Side-chain changes in a nanobody directed at a DUF6908 domain-containing protein

The target, a DUF6908 domain-containing protein from unclassified Bdellovibrionales, has the sequence: MNKKAPLQKEETMKTAIEKILKSHNQLDAFNRGDGFHIRIVNEPYMPLSIERHGSTVTVTHYFEANGDLVPDPDMEFTVMPDGAWLPVAIQHSTGHYFRSFDLDDQGSQLVKPKMLRDLQSFARQWGRNLIAQGFARIIKAAAS

The starting nanobody has the sequence: EVQLVESGGGLVQAGGSLRLSCVASGITDDLLLMAWYRQPPGNERDWVATIFGDLTIYADSVKGRFTVSRDNAKNTLYLQMNSLEPEDTATYYCWDGLNQIWGQGTLVTVSS

Computed backbone of the complex, before any changes:
Amino acid sequence: MNKKAPLQKEETMKTAIEKILKSHNQLDAFNRGDGFHIRIVNEPYMPLSIERHGSTVTVTHYFEANGDLVPDPDMEFTVMPDGAWLPVAIQHSTGHYFRSFDLDDQGSQLVKPKMLRDLQSFARQWGRNLIAQGFARIIKAAAS
Amino acid sequence: EVQLVESGGGLVQAGGSLRLSCVASGITDDLLLMAWYRQPPGNERDWVATIFGDLTIYADSVKGRFTVSRDNAKNTLYLQMNSLEPEDTATYYCWDGLNQIWGQGTLVTVSS
Repeated sequence: MNKKAPLQKEETMKTAIEKILKSHNQLDAFNRGDGFHIRIVNEPYMPLSIERHGSTVTVTHYFEANGDLVPDPDMEFTVMPDGAWLPVAIQHSTGHYFRSFDLDDQGSQLVKPKMLRDLQSFARQWGRNLIAQGFARIIKAAAS
Repeated sequence: EVQLVESGGGLVQAGGSLRLSCVASGITDDLLLMAWYRQPPGNERDWVATIFGDLTIYADSVKGRFTVSRDNAKNTLYLQMNSLEPEDTATYYCWDGLNQIWGQGTLVTVSS
């Protein structure tokens, strides 16, 4: 049994998603940033969608409610010039957003430090879960 | 293995109050995103309230009457329900957004 526990504790959402995309031979397409989408089915877990449009990345689980697929949660990141992923929002299925920023009178983003820390912590925990659940080991993605 | 167990349901008269608990076990990380849902008899499951970090949001039907709180030391999510009405009768479920799991539910019956 190989002890890799410290590696899993250091997982970020970025590193988790990159591992998942690499295992599906999609990392280069994702990094081009010109309209990327993949949906990965990994029973018994909820399907995972990963989208990128320019510098915006979304990571979403769906669950079935009343015969419909409902995104819950849906998390949005901005890919910064240095390659870091800055979490900007999380959405619950109700359409309510929790955002890491407010806008000032000039439309500039004012960071909400406590919310940003909570989003970063949630993203790290979620990324670790995705790897532990085997999303990087799925050979075939579901049709989008 | 994270598990959620709800408790505190029961029979109550209209206008009364109940406090529900959701105890999480098997925790290895913070439970930042959690919610309460309810399923009235013979109906679909409806969203009630969500907590993320320190922020809470509520369905319009329960605003001002229900309050979500959390005790991180006990890994417990609470739903304080005041001014209960017969239409609040339902099985109430706790949900963990990180692990995508539900509790077993606890029945609340509000008699007129």

The site on the target combines a helical surface, running from Lys114 to Asn129, with the strand residue Ile90 and loops bearing Asp72, His92 and Phe98. The nanobody meets it with all three CDRs and part of its framework. Numbering is sequential along each chain rather than by an antibody scheme. All structures and outcomes here are model predictions, plausible but untested by experiment. Each step mutates the best binder so far, called the parent sequence.

Step 1. T50S with I57K, both in CDR2, is flagged as a possible affinity gain. Ser50 keeps threonine's hydrogen bond to target His92 and its packing against His92 and Phe98. Lys57 lies against target His96 and Phe98, as isoleucine did, and adds a hydrogen bond to the Tyr97 backbone. Lysine may suit this spot because it combines a greasy stem with a polar tip. Both mutations are carried forward.

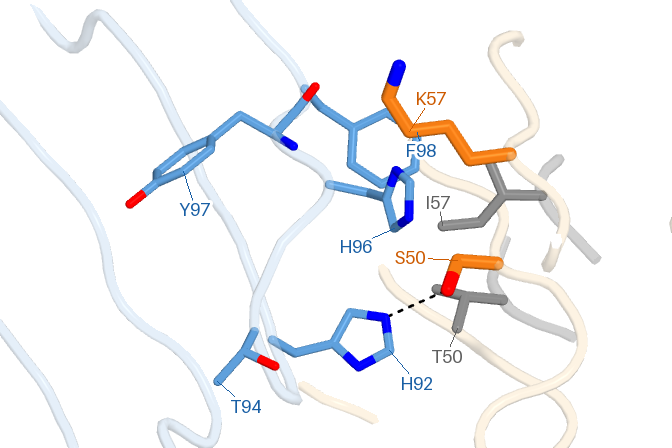
I57K and T50S near target His92, His96, Tyr97 and Phe98, with old side chains gray, new ones orange and target residues blue. Here and below, any dashes link polar atoms that lie close in one sampled model; the text counts only contacts that most of the models share.

Step 2. By the model's reckoning, the D29N and K57S variant binds more weakly than the parent sequence. In CDR1, neutral Asn29 hydrogen-bonds to target Gln125 but gives up aspartate's salt bridge with Arg128. The short Ser57 retains target Phe98 while losing His96 and the Tyr97 backbone. Either loss could be responsible, and neither mutation is kept.

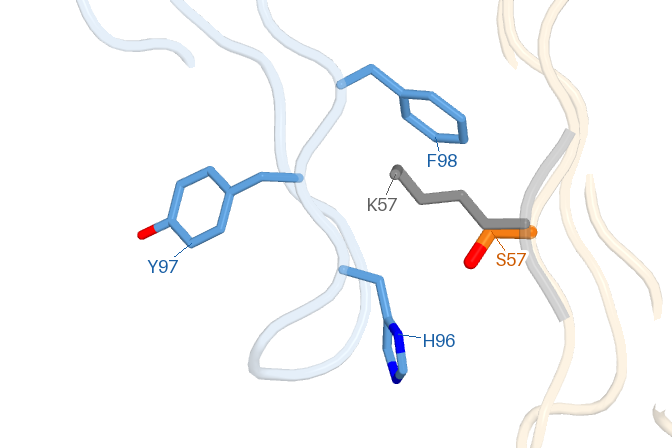
K57S beside target His96, Tyr97 and Phe98.

Step 3. The predicted consequence of D30K with L55S is strengthened binding. Position 30 in CDR1 only grazes target Gln125 with either side chain. In CDR2, Ser55 stays against target Phe98 but lacks leucine's contact with Met115. These contacts do not explain the gain. Both mutations enter the parent sequence.

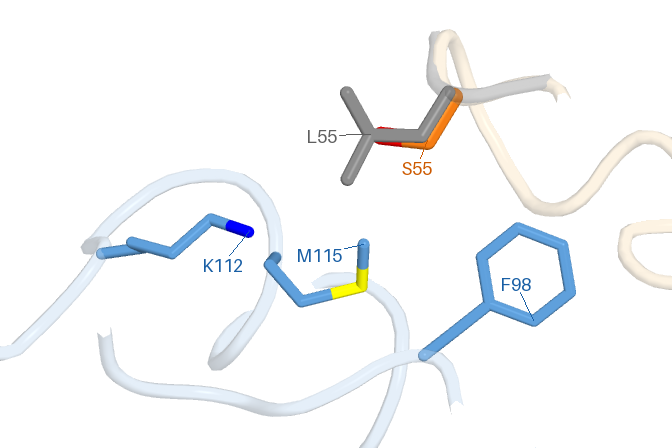
L55S near target Phe98, Lys112 and Met115.

Step 4. As a result of L32V and F52P, computed affinity falls sharply, and the model cannot place the binder reliably. In the parent sequence, Leu32 of CDR1 rests on target Asp118, Ser121 and Phe122, while Phe52 of CDR2 nestles among Ile90, Phe98, Met115, Asp118, Leu119 and Phe122. The smaller replacements probably underfill this largely hydrophobic region, and proline may also distort the backbone. The pair is discarded.

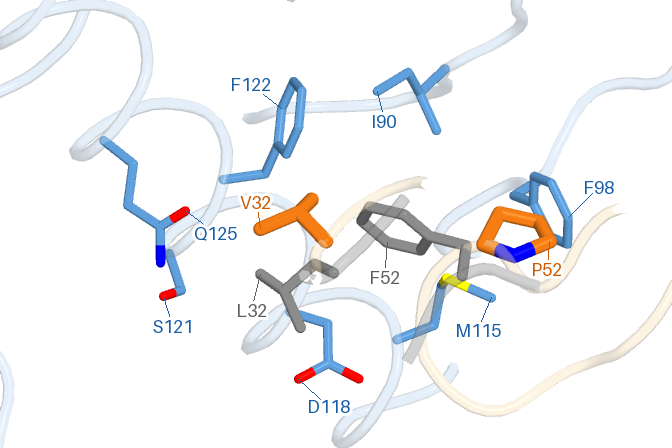
F52P and L32V laid onto the earlier pose, among target Ile90, Phe98, Met115, Asp118 and Phe122.

Step 5. The affinity of the D29S and S50N variant is estimated to be far below that of the parent sequence. Ser29 trades the salt bridge with target Arg128 for a hydrogen bond to Gln125. Asn50 still packs against target His92 and Phe98, but its hydrogen bond now goes to the His92 backbone, suggesting that the larger amide fits differently. Neither is retained.

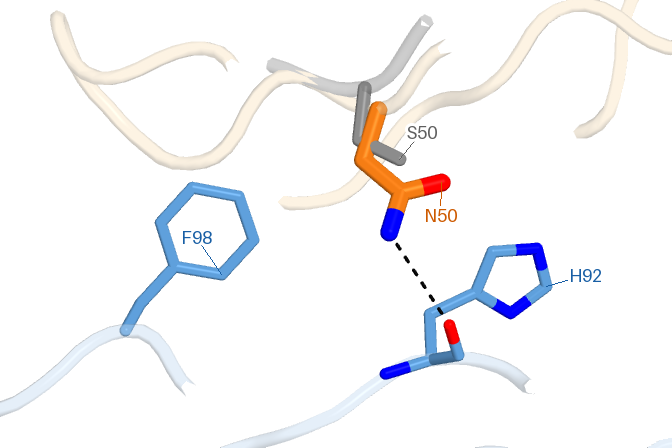
S50N beside target His92 and Phe98.

Step 6. L33R with K57S is flagged as a possible large loss of affinity. In CDR1, Arg33 forms a salt bridge with target Asp72 and keeps leucine's contacts with Ile90 and Phe122, but leaves His92. Binder Tyr37 and Ser50 also lose their hydrogen bonds to that histidine, and Ser57 makes no lasting contact. The new ion pair apparently cannot compensate, and the parent sequence stands.

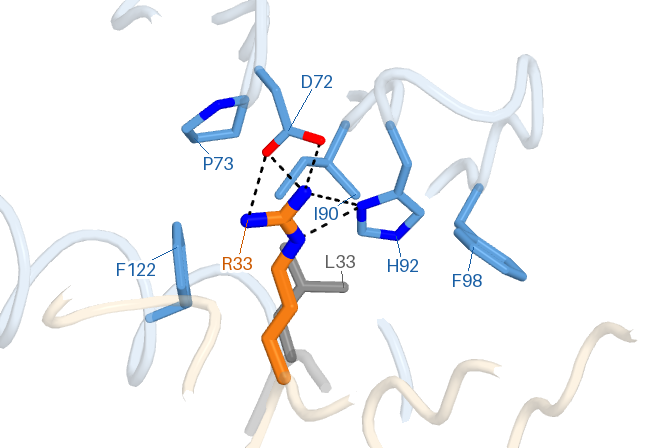
L33R among target Asp72, Ile90, His92 and Phe122.

Step 7. The model judges the L32T and F52I variant a much weaker binder than the parent sequence. Thr32 merely brushes the target helix where leucine packed against it. Ile52 retains target Phe98, Met115 and Phe122 but loses Ile90, Asp118 and Leu119, while binder Lys57 loses His96 and Tyr97. These shorter, β-branched side chains seem to lack the necessary reach, and both are dropped.

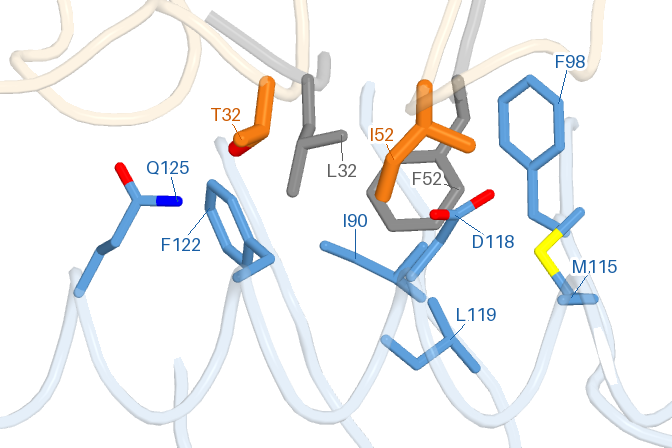
F52I and L32T near target Ile90, Phe98, Met115, Leu119 and Phe122.

Step 8. The expected consequence of S55A with Q100L is tighter binding. Ala55 touches target Phe98, as serine did. In CDR3, Leu100 keeps glutamine's contacts with target Met46 and Pro73 and also reaches His61. Both mutations put nonpolar groups against largely nonpolar partners, which may lower the cost of shedding water. Their shares cannot be separated, and both are carried forward.

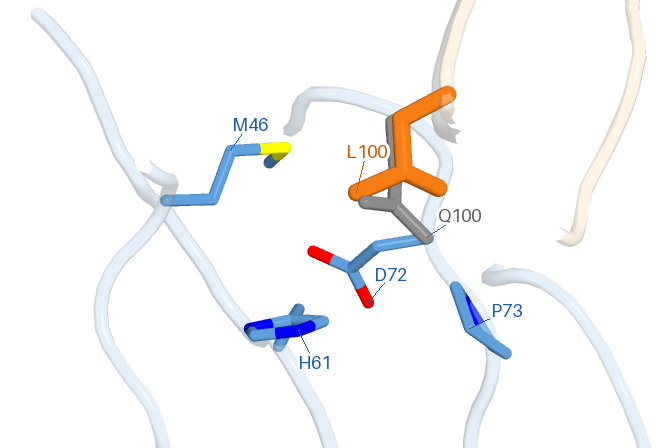
Q100L among target Met46, His61, Asp72 and Pro73.

Step 9. With D29S and A55Y, modelled affinity decreases. Ser29 again exchanges the salt bridge with target Arg128 for a hydrogen bond to Gln125. Tyr55 extends beyond target Phe98 to Met115, but binder Tyr37 and Trp95 lose Pro71. The loss is milder than in step 5, which hints that S50N added to the damage there, although the parent sequences differ. Neither mutation is adopted.

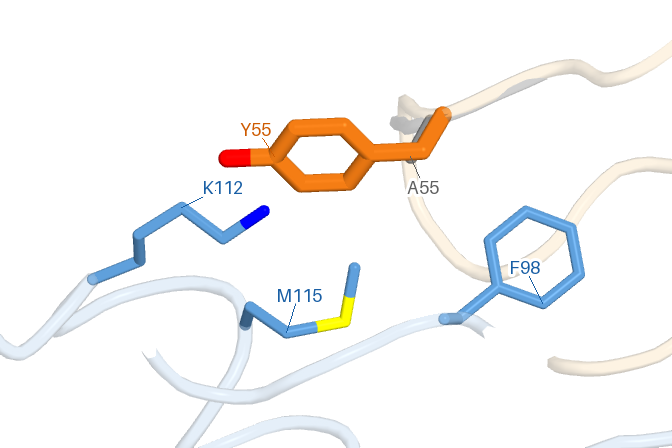
A55Y near target Phe98, Lys112 and Met115.

Step 10. For S50E with G53I, estimated affinity is far lower than that of the parent sequence. Glu50 hydrogen-bonds to target His92 and Thr94 but loses serine's packing on His92 and Phe98. In CDR2, Ile53 presses on target Phe98 and Met115, whereas glycine only skimmed Asp118. The binder shifts, perhaps to accommodate the bulk, gaining salt bridges with target Arg124 and Asp118 but pulling its Tyr37 off Pro71 and His92. The variant is set aside.

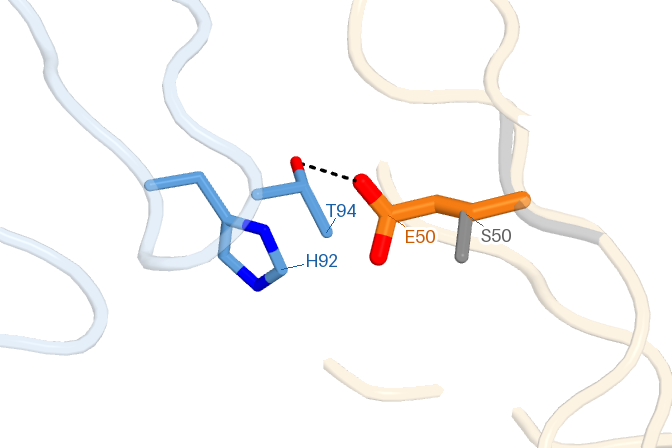
S50E beside target His92 and Thr94, with the old binder laid onto the new pose.

Step 11. F52L with G97E is flagged as a possible affinity loss. Leu52 holds target Phe98, Met115 and Asp118 but misses Ile90, Leu119 and Phe122, which the ring reached. In CDR3, Glu97 packs against target Pro73, His92 and Phe122, where glycine made little contact, but brings its negative charge close to Asp72. Thinner packing and repulsion may both contribute, and the parent sequence is unchanged.

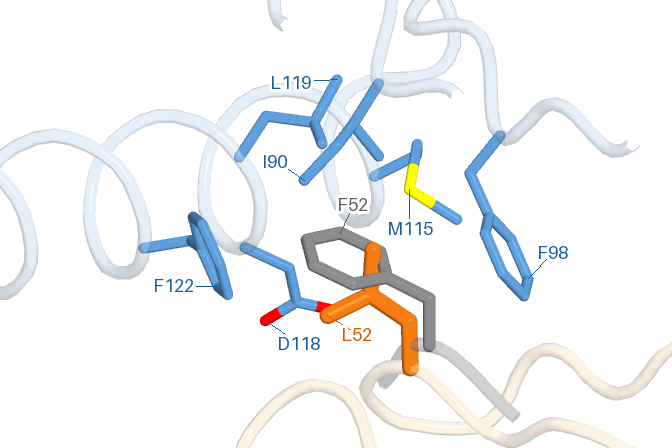
F52L among target Ile90, Phe98, Met115, Leu119 and Phe122.

Step 12. By the model's reckoning, the K57R and W95F variant binds far more weakly than the parent sequence. Arg57 preserves the contacts with target Tyr97 and Phe98 but loses His96. In CDR3, Phe95 keeps target Asp72 and His92 without spanning to Pro71 as tryptophan does. Binder Tyr37 also loses Pro71, and Leu100 loses Pro73, so the larger indole may support neighbouring contacts. Both mutations are dropped.

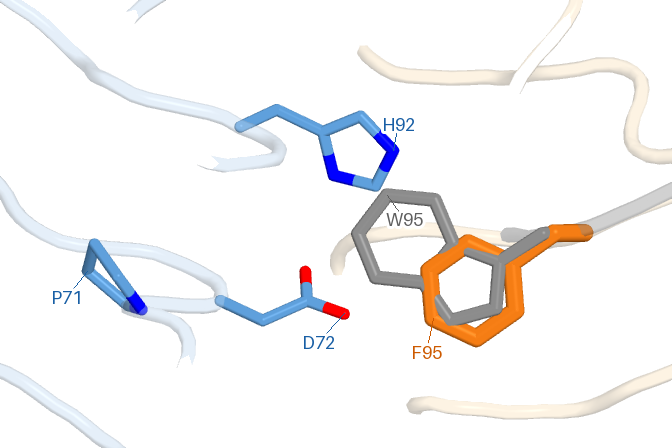
W95F beside target Pro71, Asp72 and His92.

Step 13. The predicted consequence of F52Y with L98S is greatly weakened binding, with no dependable bound structure. Tyr52 would bring a hydroxyl into the mostly nonpolar surroundings of Phe52. Ser98 in CDR3 removes the leucine that covers target Phe122, Gln125 and Trp126. Either could undermine the hydrophobic packing, and neither is kept.

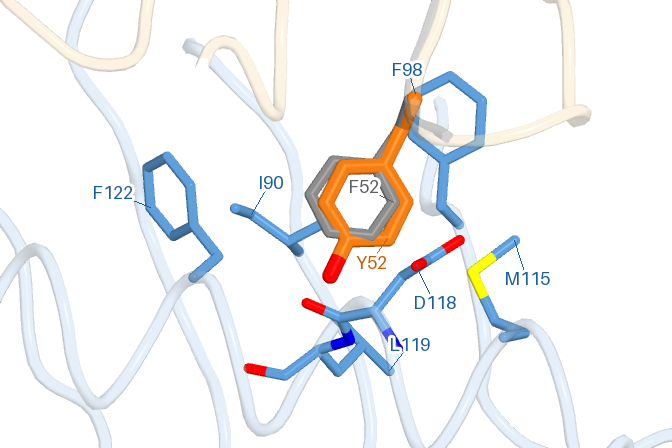
F52Y laid onto the earlier pose, among target Ile90, Phe98, Met115, Leu119 and Phe122.

Step 14. As a result of F52Y and G53S, computed affinity drops steeply, and the binder's placement is again uncertain. Binder Leu98 is intact here, so suspicion falls on the tyrosine shared with step 13, whose hydroxyl may lack room or a partner. However, serine could also crowd target Asp118 or restrict a backbone that glycine leaves flexible. The pair is discarded.

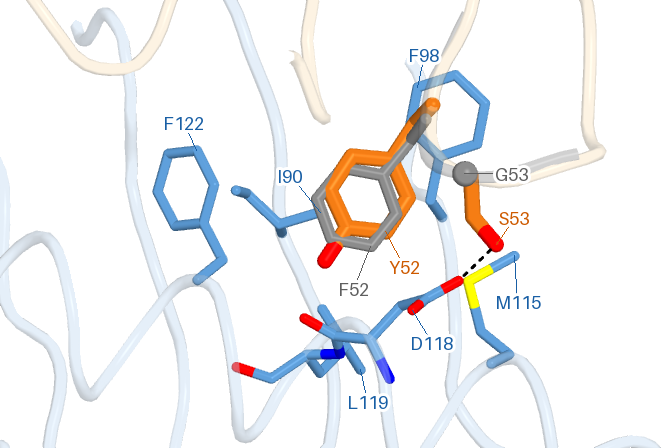
F52Y and G53S near target Ile90, Phe98, Met115, Asp118 and Phe122.

Step 15. The affinity of the L32S and T56Y variant is estimated to be far below that of the parent sequence. Ser32 loses leucine's packing on target Asp118 and Ser121 and scarcely reaches Phe122, while binder Lys30 loses a backbone hydrogen bond to Gln125. Position 56 in CDR2 only grazes target Phe98 before and after, making the missing leucine the likelier cause. Neither mutation is retained.

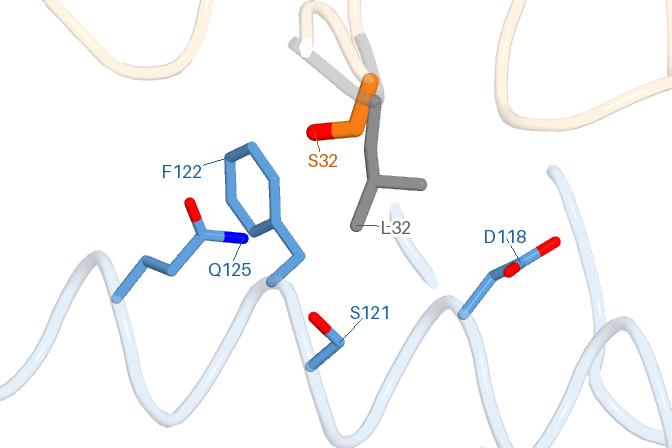
L32S beside target Asp118, Ser121, Phe122 and Gln125.

The best design overall comes from step 8 and differs from the start by D30K, T50S, L55A, I57K and Q100L. It is predicted to bind far better than the starting nanobody, with a confidently modelled interface.

Its sequence is: EVQLVESGGGLVQAGGSLRLSCVASGITDKLLLMAWYRQPPGNERDWVASIFGDATKYADSVKGRFTVSRDNAKNTLYLQMNSLEPEDTATYYCWDGLNLIWGQGTLVTVSS

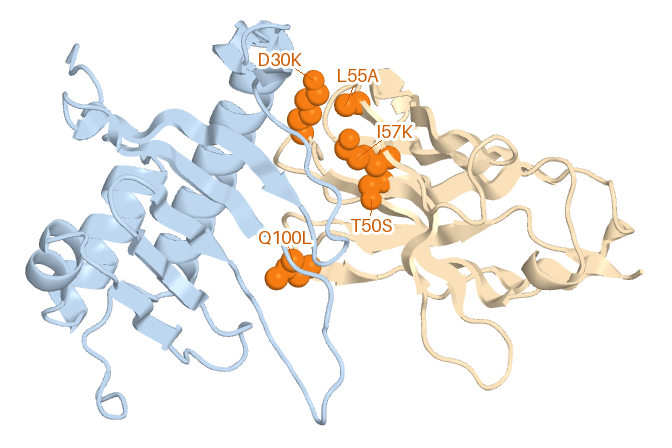
The final complex, with the target pale blue, the binder pale orange and side chains that differ from the start as orange spheres.

Because mutations always came in pairs, preferences at single positions remain inferences. The predictions favor a hydrophobic core around target Phe122, built from binder Phe52, Leu32, Leu33 and Leu98. Against the target loops, they favor the broad ring of Trp95 over Pro71, a nonpolar Leu100 by Met46, and hydrogen bonds to His92 from binder Tyr37 and a compact Ser50. At the margins, they favor an acid at binder position 29 for target Arg128, lysine at 57 for His96 and the Tyr97 backbone, a small residue at 55 and glycine at 53.

The predictions disfavor aliphatic residues or tyrosine at binder position 52, shorter side chains at 32, bulkier ones at 50, arginine at 33 and an acid near target Asp72. In these models, new salt bridges do not make up for disturbed packing and hydrogen bonding around target His92.